# Shaping a minibinder against a PUA-like domain

The starting design is a helical minibinder of 69 residues. It is modelled with its third helix lying along a largely hydrophobic patch of the target, the RNA-binding PUA-like domain-containing protein of rRNA small subunit methyltransferase F from Caldiarchaeum subterraneum. All structures and changes in binding here come from calculation, not experiment.

Target sequence: MFQTLDENDARKFLQELHSSLKCELNVGGLVLMQAGENKIRVTTREAFDTAMKLRGVQLVGLYIAKRRREFTTLTIEGCMFLSQVDESKVADLTREQALTWMKGGPVKVGGAEKLVLGRHRRFYLGSAVVDRLGNAYPQIPIWRRIPAEME

Starting design: DEEEEIEKLIKEIAKKFGFPKFSPKEIKIVKKLVKKFRKKNSKDSLAGIVLFAILYFLIMKDILGDDDQ

The predicted pose of the binder on its target:
Amino acid sequence: MFQTLDENDARKFLQELHSSLKCELNVGGLVLMQAGENKIRVTTREAFDTAMKLRGVQLVGLYIAKRRREFTTLTIEGCMFLSQVDESKVADLTREQALTWMKGGPVKVGGAEKLVLGRHRRFYLGSAVVDRLGNAYPQIPIWRRIPAEME
Amino acid sequence: DEEEEIEKLIKEIAKKFGFPKFSPKEIKIVKKLVKKFRKKNSKDSLAGIVLFAILYFLIMKDILGDDDQ
Repeated sequence: MFQTLDENDARKFLQELHSSLKCELNVGGLVLMQAGENKIRVTTREAFDTAMKLRGVQLVGLYIAKRRREFTTLTIEGCMFLSQVDESKVADLTREQALTWMKGGPVKVGGAEKLVLGRHRRFYLGSAVVDRLGNAYPQIPIWRRIPAEME
Repeated sequence: DEEEEIEKLIKEIAKKFGFPKFSPKEIKIVKKLVKKFRKKNSKDSLAGIVLFAILYFLIMKDILGDDDQ
């Protein structure tokens, strides 16, 4: 299922994201879309119009966020659009932690936050859900994790 | 052909998002990543897969780089 978000729905999505991660995205001038039940994509108007003309249209746009019942998570690609973050929601990762995070494994983080943005040096690595023991579980789809041979 | 299309997209997307120009060696690495991610993800556009492959490459280069030593 493929549906663009009108102004009201886009504002609602951005409010949900802010409530979850205390972050803001710069997506002005872009088309926001919901694909399937809960995945948010973004594209340019030009790319959207072109895709609508193509036979057998596959999903267009960049997958930036996933809406869940309790919170909205941000993908690595979605972090490209960050315009503002709240440092209380950021987990600064060591080199070893960042590597583990990119493999989708849990990383021990401090603080009491249930949802965090991972950061290593200048890159935001998407969001992670934190359990009661302080283990952050990166929300990286399995097909986007590190293949072993790239190490 | 598909190899040329991927390489063209790498260059166009890198320019569009302000990433540094990639050397021929780096382009070869990113192309390999594109092919791997594309096999695992038939629903994303090729352009989206290329952008992610570029991001992945840059992130991993930063993590595995030795200029912090």

On helix 3, the binder's F52, L55, Y56, I59, M60 and I63 cover a surface that includes target I76, M80, L99, M102, F123 and I146. Helix 2 and the loop after it sit beside target W143 and R144. Binder D44 forms salt bridges with target R41 and R144, while binder D62 and D68 pair with target R121.

Each candidate makes one or two substitutions in the binder and is compared with the current lead, which is initially the starting design.

## Helix 3 and the hydrophobic patch

What does M60L do in helix 3? The candidate comes out behind in the prediction. Methionine touches both M102 and I146 of the target, whereas leucine keeps only I146. The shorter, branched side chain probably cannot span the two.

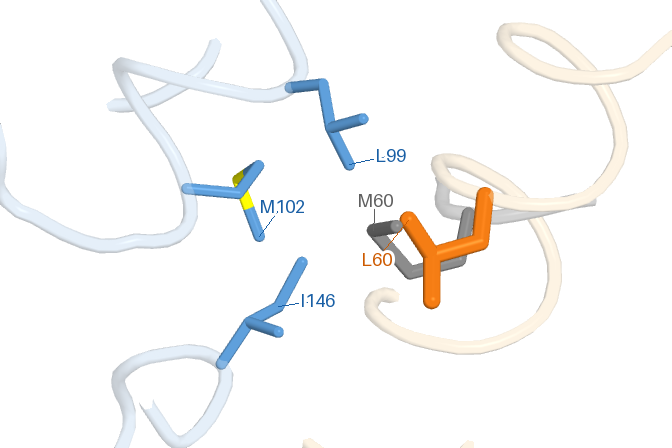
Binder M60L beside target L99, M102 and I146, with the old side chain gray, the new one orange and target residues blue. Each close-up shows one of several predicted models, with close polar atoms joined by dashes; the discussion ignores those that don't recur across predictions.

How do K43M, in the loop before helix 3, and L55F fare together? The modelled interface deteriorates. Phenylalanine keeps target M80 and trades E77 for I76 and F123, while position 43 stays at the fringe. Binder F37 also loses target R144, so the bulkier ring may disturb the fit elsewhere.

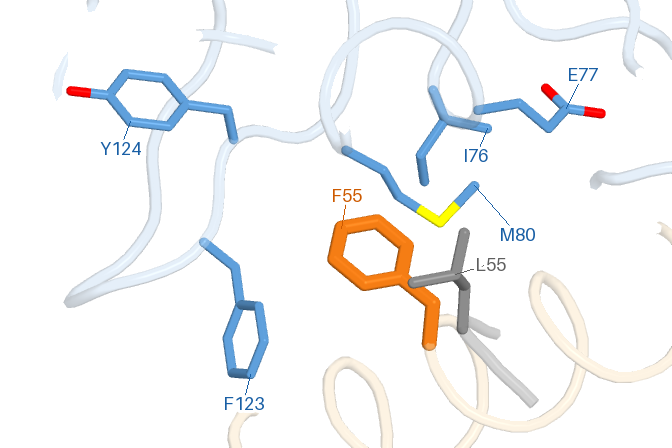
Binder L55F among target I76, E77, M80, F123 and Y124.

What happens with L33I in helix 2 and Y56H in helix 3? The pair is predicted to bind worse. Isoleucine meets target M150 just as leucine does, but histidine retains only I146 of the tyrosine's partners, dropping M102. New salt bridges from the binder's acidic tail to target R95 and R121 evidently do not compensate.

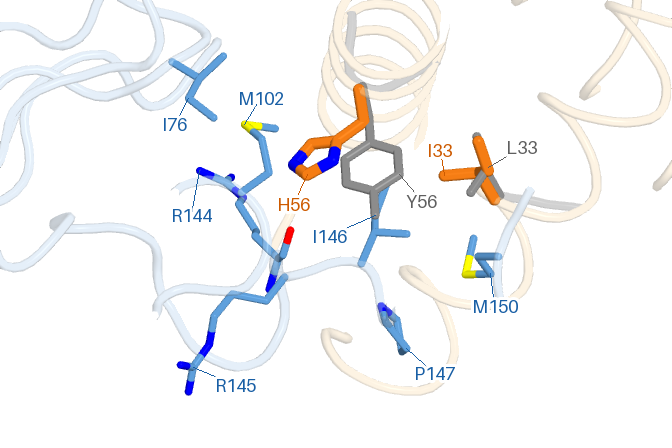
Binder Y56H and L33I with target M102, I146, P147 and M150.

How does the calculation treat K36T in helix 2 with L55R? It disfavors them. Threonine gains target P147, but arginine holds only M80 and loses E77 despite their opposite charges. Binder F19 comes away from target M80 too, which suggests poorer coverage of this hydrophobic spot.

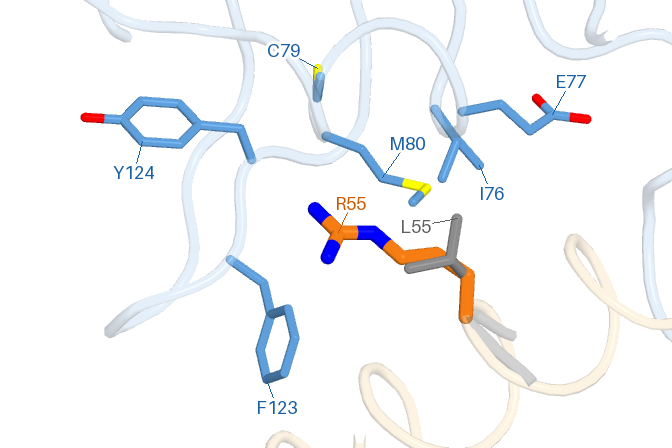
Binder L55R near target I76, E77, M80 and F123.

And L55K combined with I63T? Predicted binding is about unchanged, so the starting design remains the current lead. Lysine hydrogen-bonds to the backbone of target I76 and Y124. Threonine rests against target R95, giving up isoleucine's backbone hydrogen bond there and its contacts with A98, L99 and H120. Gains may offset losses, though the binder also shifts position, which blurs the comparison.

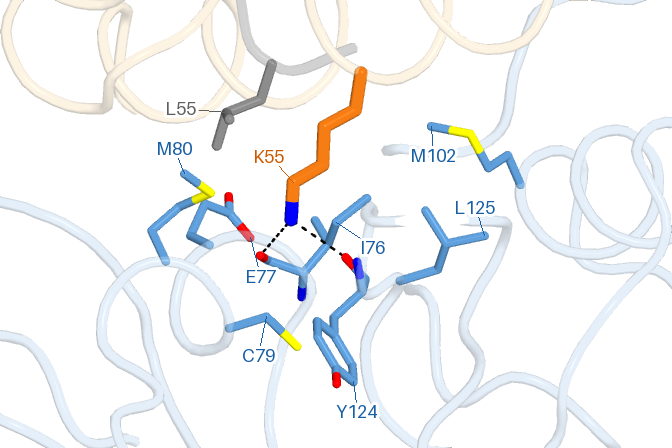
Binder L55K with target I76, E77, M80 and Y124.

What follows from S45N in the loop and Y56D? These substitutions are expected to hurt. Asparagine adds a hydrogen bond to the backbone of target G61, but aspartate only grazes target M102 and I146, which tyrosine covers. A charge beside these hydrophobic side chains is plausibly costly.

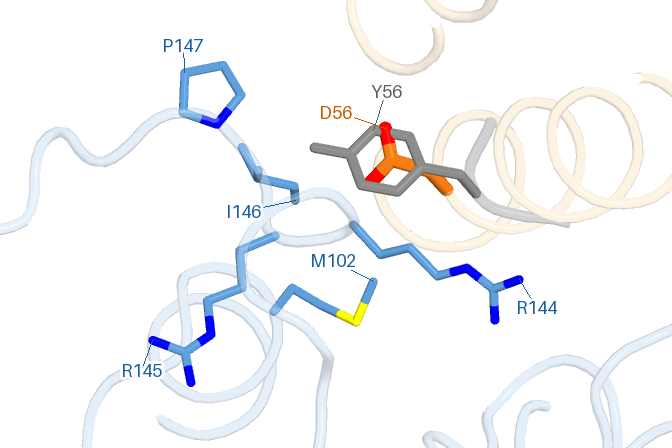
Binder Y56D near target M102, R144 and I146.

## Along helix 3 to the target's arginine loop

What do G48S and D62E, both in helix 3, bring? The candidate comes out ahead in the prediction and becomes the current lead. Serine only brushes target G61 and L62. Glutamate preserves the aspartate's contacts with target R121 and F123 and adds a salt bridge to R122. Its extra carbon probably supplies the reach, although neither substitution is tested alone.

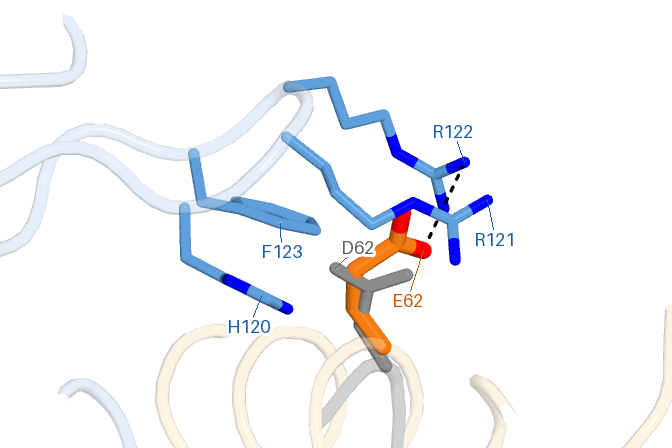
Binder D62E beside target R121, R122 and F123.

How do K16H in helix 1 and E62W compare? The candidate is predicted to bind far worse. Position 16 has no lasting target contact with either residue. Tryptophan still lies against target R121 and F123 but forfeits the salt bridges to R121 and R122, and binder L58 loses target F123. This basic loop appears to prefer an acid to a large ring.

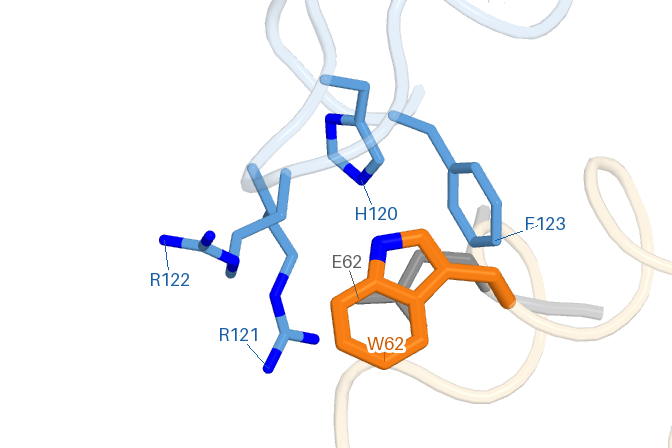
Binder E62W against target R121, R122 and F123.

What about F52Y with L58M? The calculation sees little difference, and neither is kept. Tyrosine retains target I76, E77 and R144 and adds a hydrogen bond to the R144 backbone. Methionine takes over leucine's contact with target F123. The new bond may merely repay the cost of taking a hydroxyl out of water.

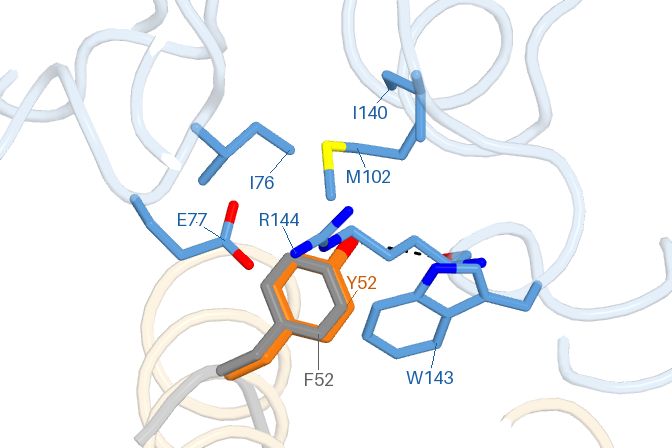
Binder F52Y among target I76, E77 and R144.

## Helix 2, its loop and the target segment around R144

What is the effect of K40F in helix 2 with L58Q? The prediction stays roughly level, leaving the current lead in place. Phenylalanine loses the lysine's contact with target W143, while glutamine still touches target F123. Position 58 seems to tolerate a polar side chain.

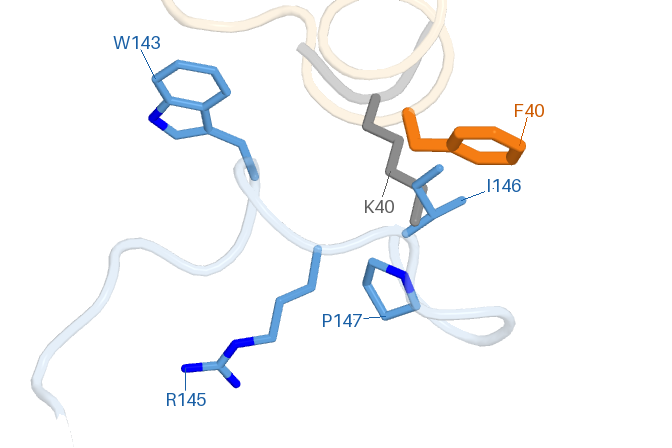
Binder K40F near target W143, R145 and I146.

How do K32I in helix 2 and D44W in the loop perform? The modelled interface deteriorates. Position 32 stays clear of the target. Tryptophan leans on target Y63 and R144 but gives up the aspartate's salt bridge to target R41, again exchanging a charge pair for aromatic bulk.

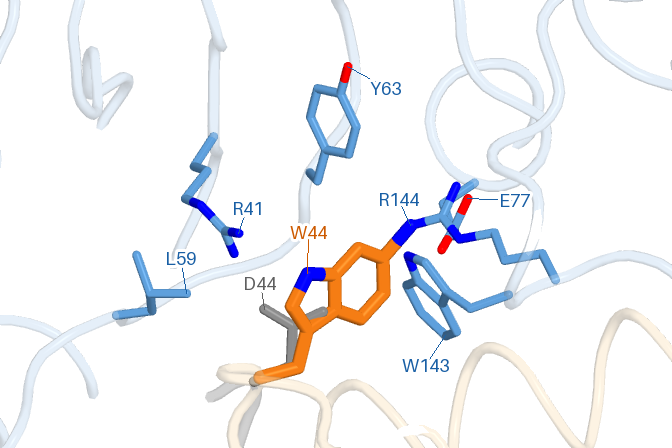
Binder D44W with target R41, Y63 and R144.

What does N41D do by itself in the same loop? It is favored by the calculation and joins the current lead. Aspartate keeps the asparagine's contact with target W143 and forms a salt bridge with R144. Binder K40 and S48 also gain hydrogen bonds to the backbone of target R145 and G61, respectively. Because the two side chains are so similar in shape, the added charge is the likely cause.

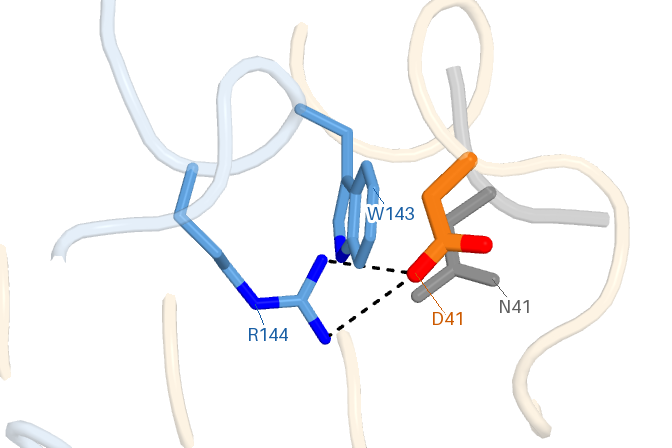
Binder N41D beside target W143 and R144.

Where do D41V and Y56Q leave the design? It falls behind in the prediction. Valine keeps target W143 but cannot pair with R144. Glutamine swaps the tyrosine's contacts with target M102 and I146 for a hydrogen bond to the R144 backbone, and binder F37 loses target R144 and I146. Either substitution could contribute.

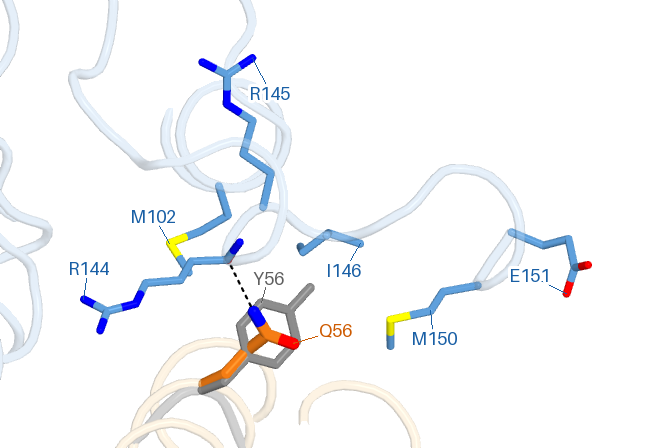
Binder Y56Q near target M102, R144 and I146.

What comes of F37Y in helix 2 with K43L? Predicted binding weakens. Tyrosine touches target R144 and I146 as phenylalanine does, and leucine makes firmer contact with target L59 than lysine. The contacts do not explain this result.

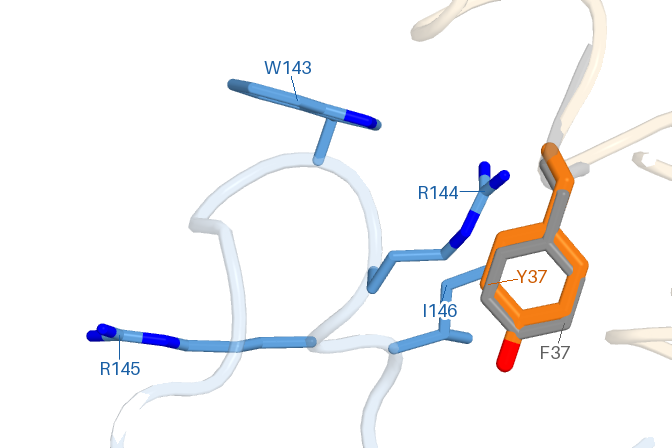
Binder F37Y with target W143, R144 and I146.

How does K36Y fare alone? The calculation rates it about even, and it is not adopted. Tyrosine settles against target I146 and M150, which lysine only skims, but binder K40 loses its hydrogen bond to the backbone of target R145. These effects may cancel.

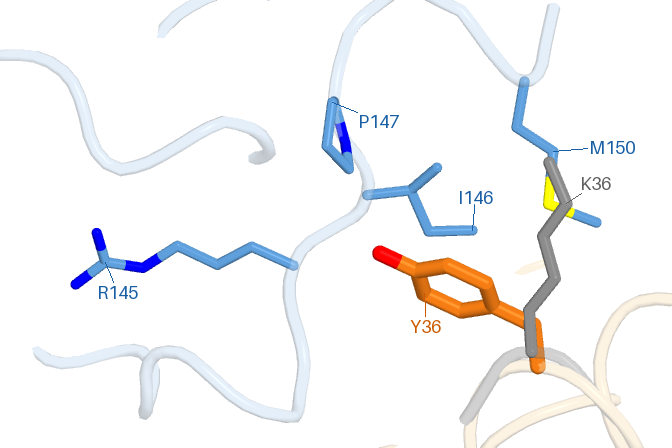
Binder K36Y beside target R145, I146 and M150.

And K36Y together with Y56T? The modelled interface improves, and both enter the current lead. Binder Y36 now hydrogen-bonds to the backbone of target R145 and rests on P147. Threonine hardly reaches target I146 and leaves M102, while binder M60 gains target L99 and I146.

Since K36Y alone makes little difference, the gain seems to need Y56T, possibly only in this combination. A small, uncharged residue at 56 may let its neighbors settle differently. The candidates carrying histidine, aspartate or glutamine there all lack Y36 and have other substitutions of their own.

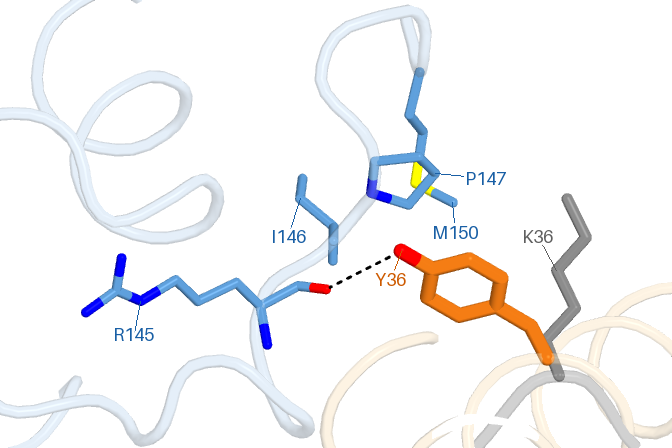
Binder K36Y with target R145, I146, P147 and M150.

## Across the interface and out to the tail

What results from L58N with D68F in the binder's tail? The pair is expected to help and is carried forward. Asparagine maintains the contact with target F123. Position 68, which has no stable partner in the current lead, now lays a ring against target M150, and binder L64 gains target L99. The added hydrophobic contact is a plausible cause, but the substitutions are not separated.

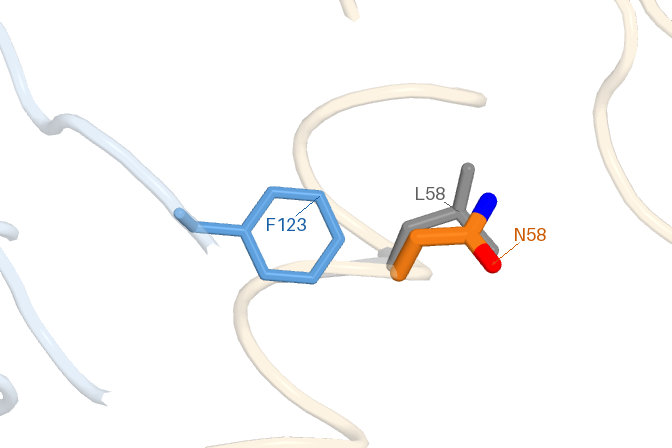
Binder L58N beside target F123.

How do F19M, in the loop after helix 1, and F37K fare? They are strongly disfavored by the calculation. Methionine loses a faint contact with target M80. Lysine still touches target R144 and hydrogen-bonds to the backbone of W143, R144 and R145, but binder Y36 loses its bond to target R145 and binder M60 loses target M150. A positive charge in place of a ring probably suits this arginine-rich segment poorly.

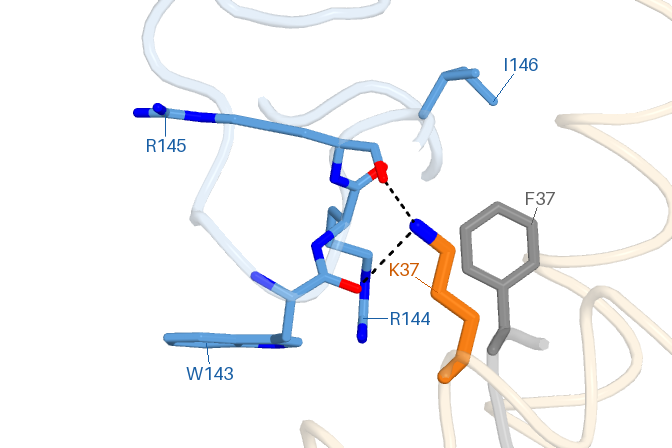
Binder F37K among target W143, R144, R145 and I146.

What do I59A and L64H do in helix 3? The candidate is predicted to bind worse. Alanine keeps target M102 but cannot reach F123 or L125 as isoleucine does. Histidine adds a hydrogen bond to the backbone of target E151 while losing leucine's contact with L99. Both substitutions thin the hydrophobic contact, which likely outweighs the new bond.

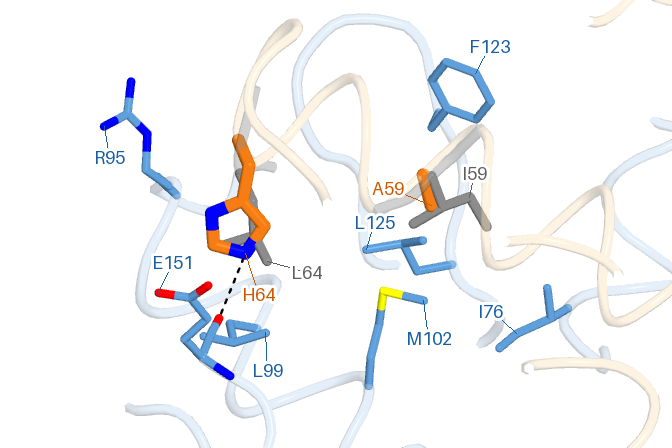
Binder I59A and L64H with target L99, M102, F123, L125 and E151.

## What this target wants

The best design carries K36Y, N41D, G48S, Y56T, L58N, D62E and D68F. It is predicted to bind far better than the starting design, and its interface is modelled with confidence.

Final design: DEEEEIEKLIKEIAKKFGFPKFSPKEIKIVKKLVKYFRKKDSKDSLASIVLFAILTFNIMKEILGDDFQ

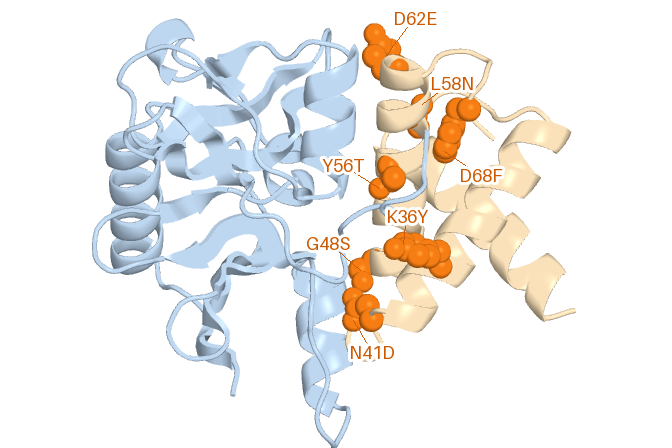
The final complex, with the target pale blue, the binder pale orange and side chains that differ from the start as orange spheres.

The predictions favor a hydrophobic face on helix 3. Binder L51, F52 and L55 cover the region around target L62, I76 and M80. Binder I59 and M60 share target M102, with I59 also reaching target F123 and L125, and binder I63 and L64 meet target L99. Side chains long enough to fill these spaces appear useful, especially methionine at 60.

Around that face, the calculation favors acids facing arginines: binder D41 with target R144, D44 with target R41 and R144, and E62 with target R121 and R122. Only N41D is shown to improve the prediction on its own.

Along the target's C-terminal stretch, the favored binder has rings at 36, 37 and 68, with Y36 accompanied by a small threonine at 56. Binder position 58 accepts polar and nonpolar residues alike.

The predictions argue against replacing the paired acids with hydrophobic residues, putting lysine at binder position 37 or aspartate at 56, and shortening 59 or 60, though most of this evidence comes from paired substitutions. An extra hydrogen bond to the target's backbone does not reliably make up for a lost salt bridge or hydrophobic contact.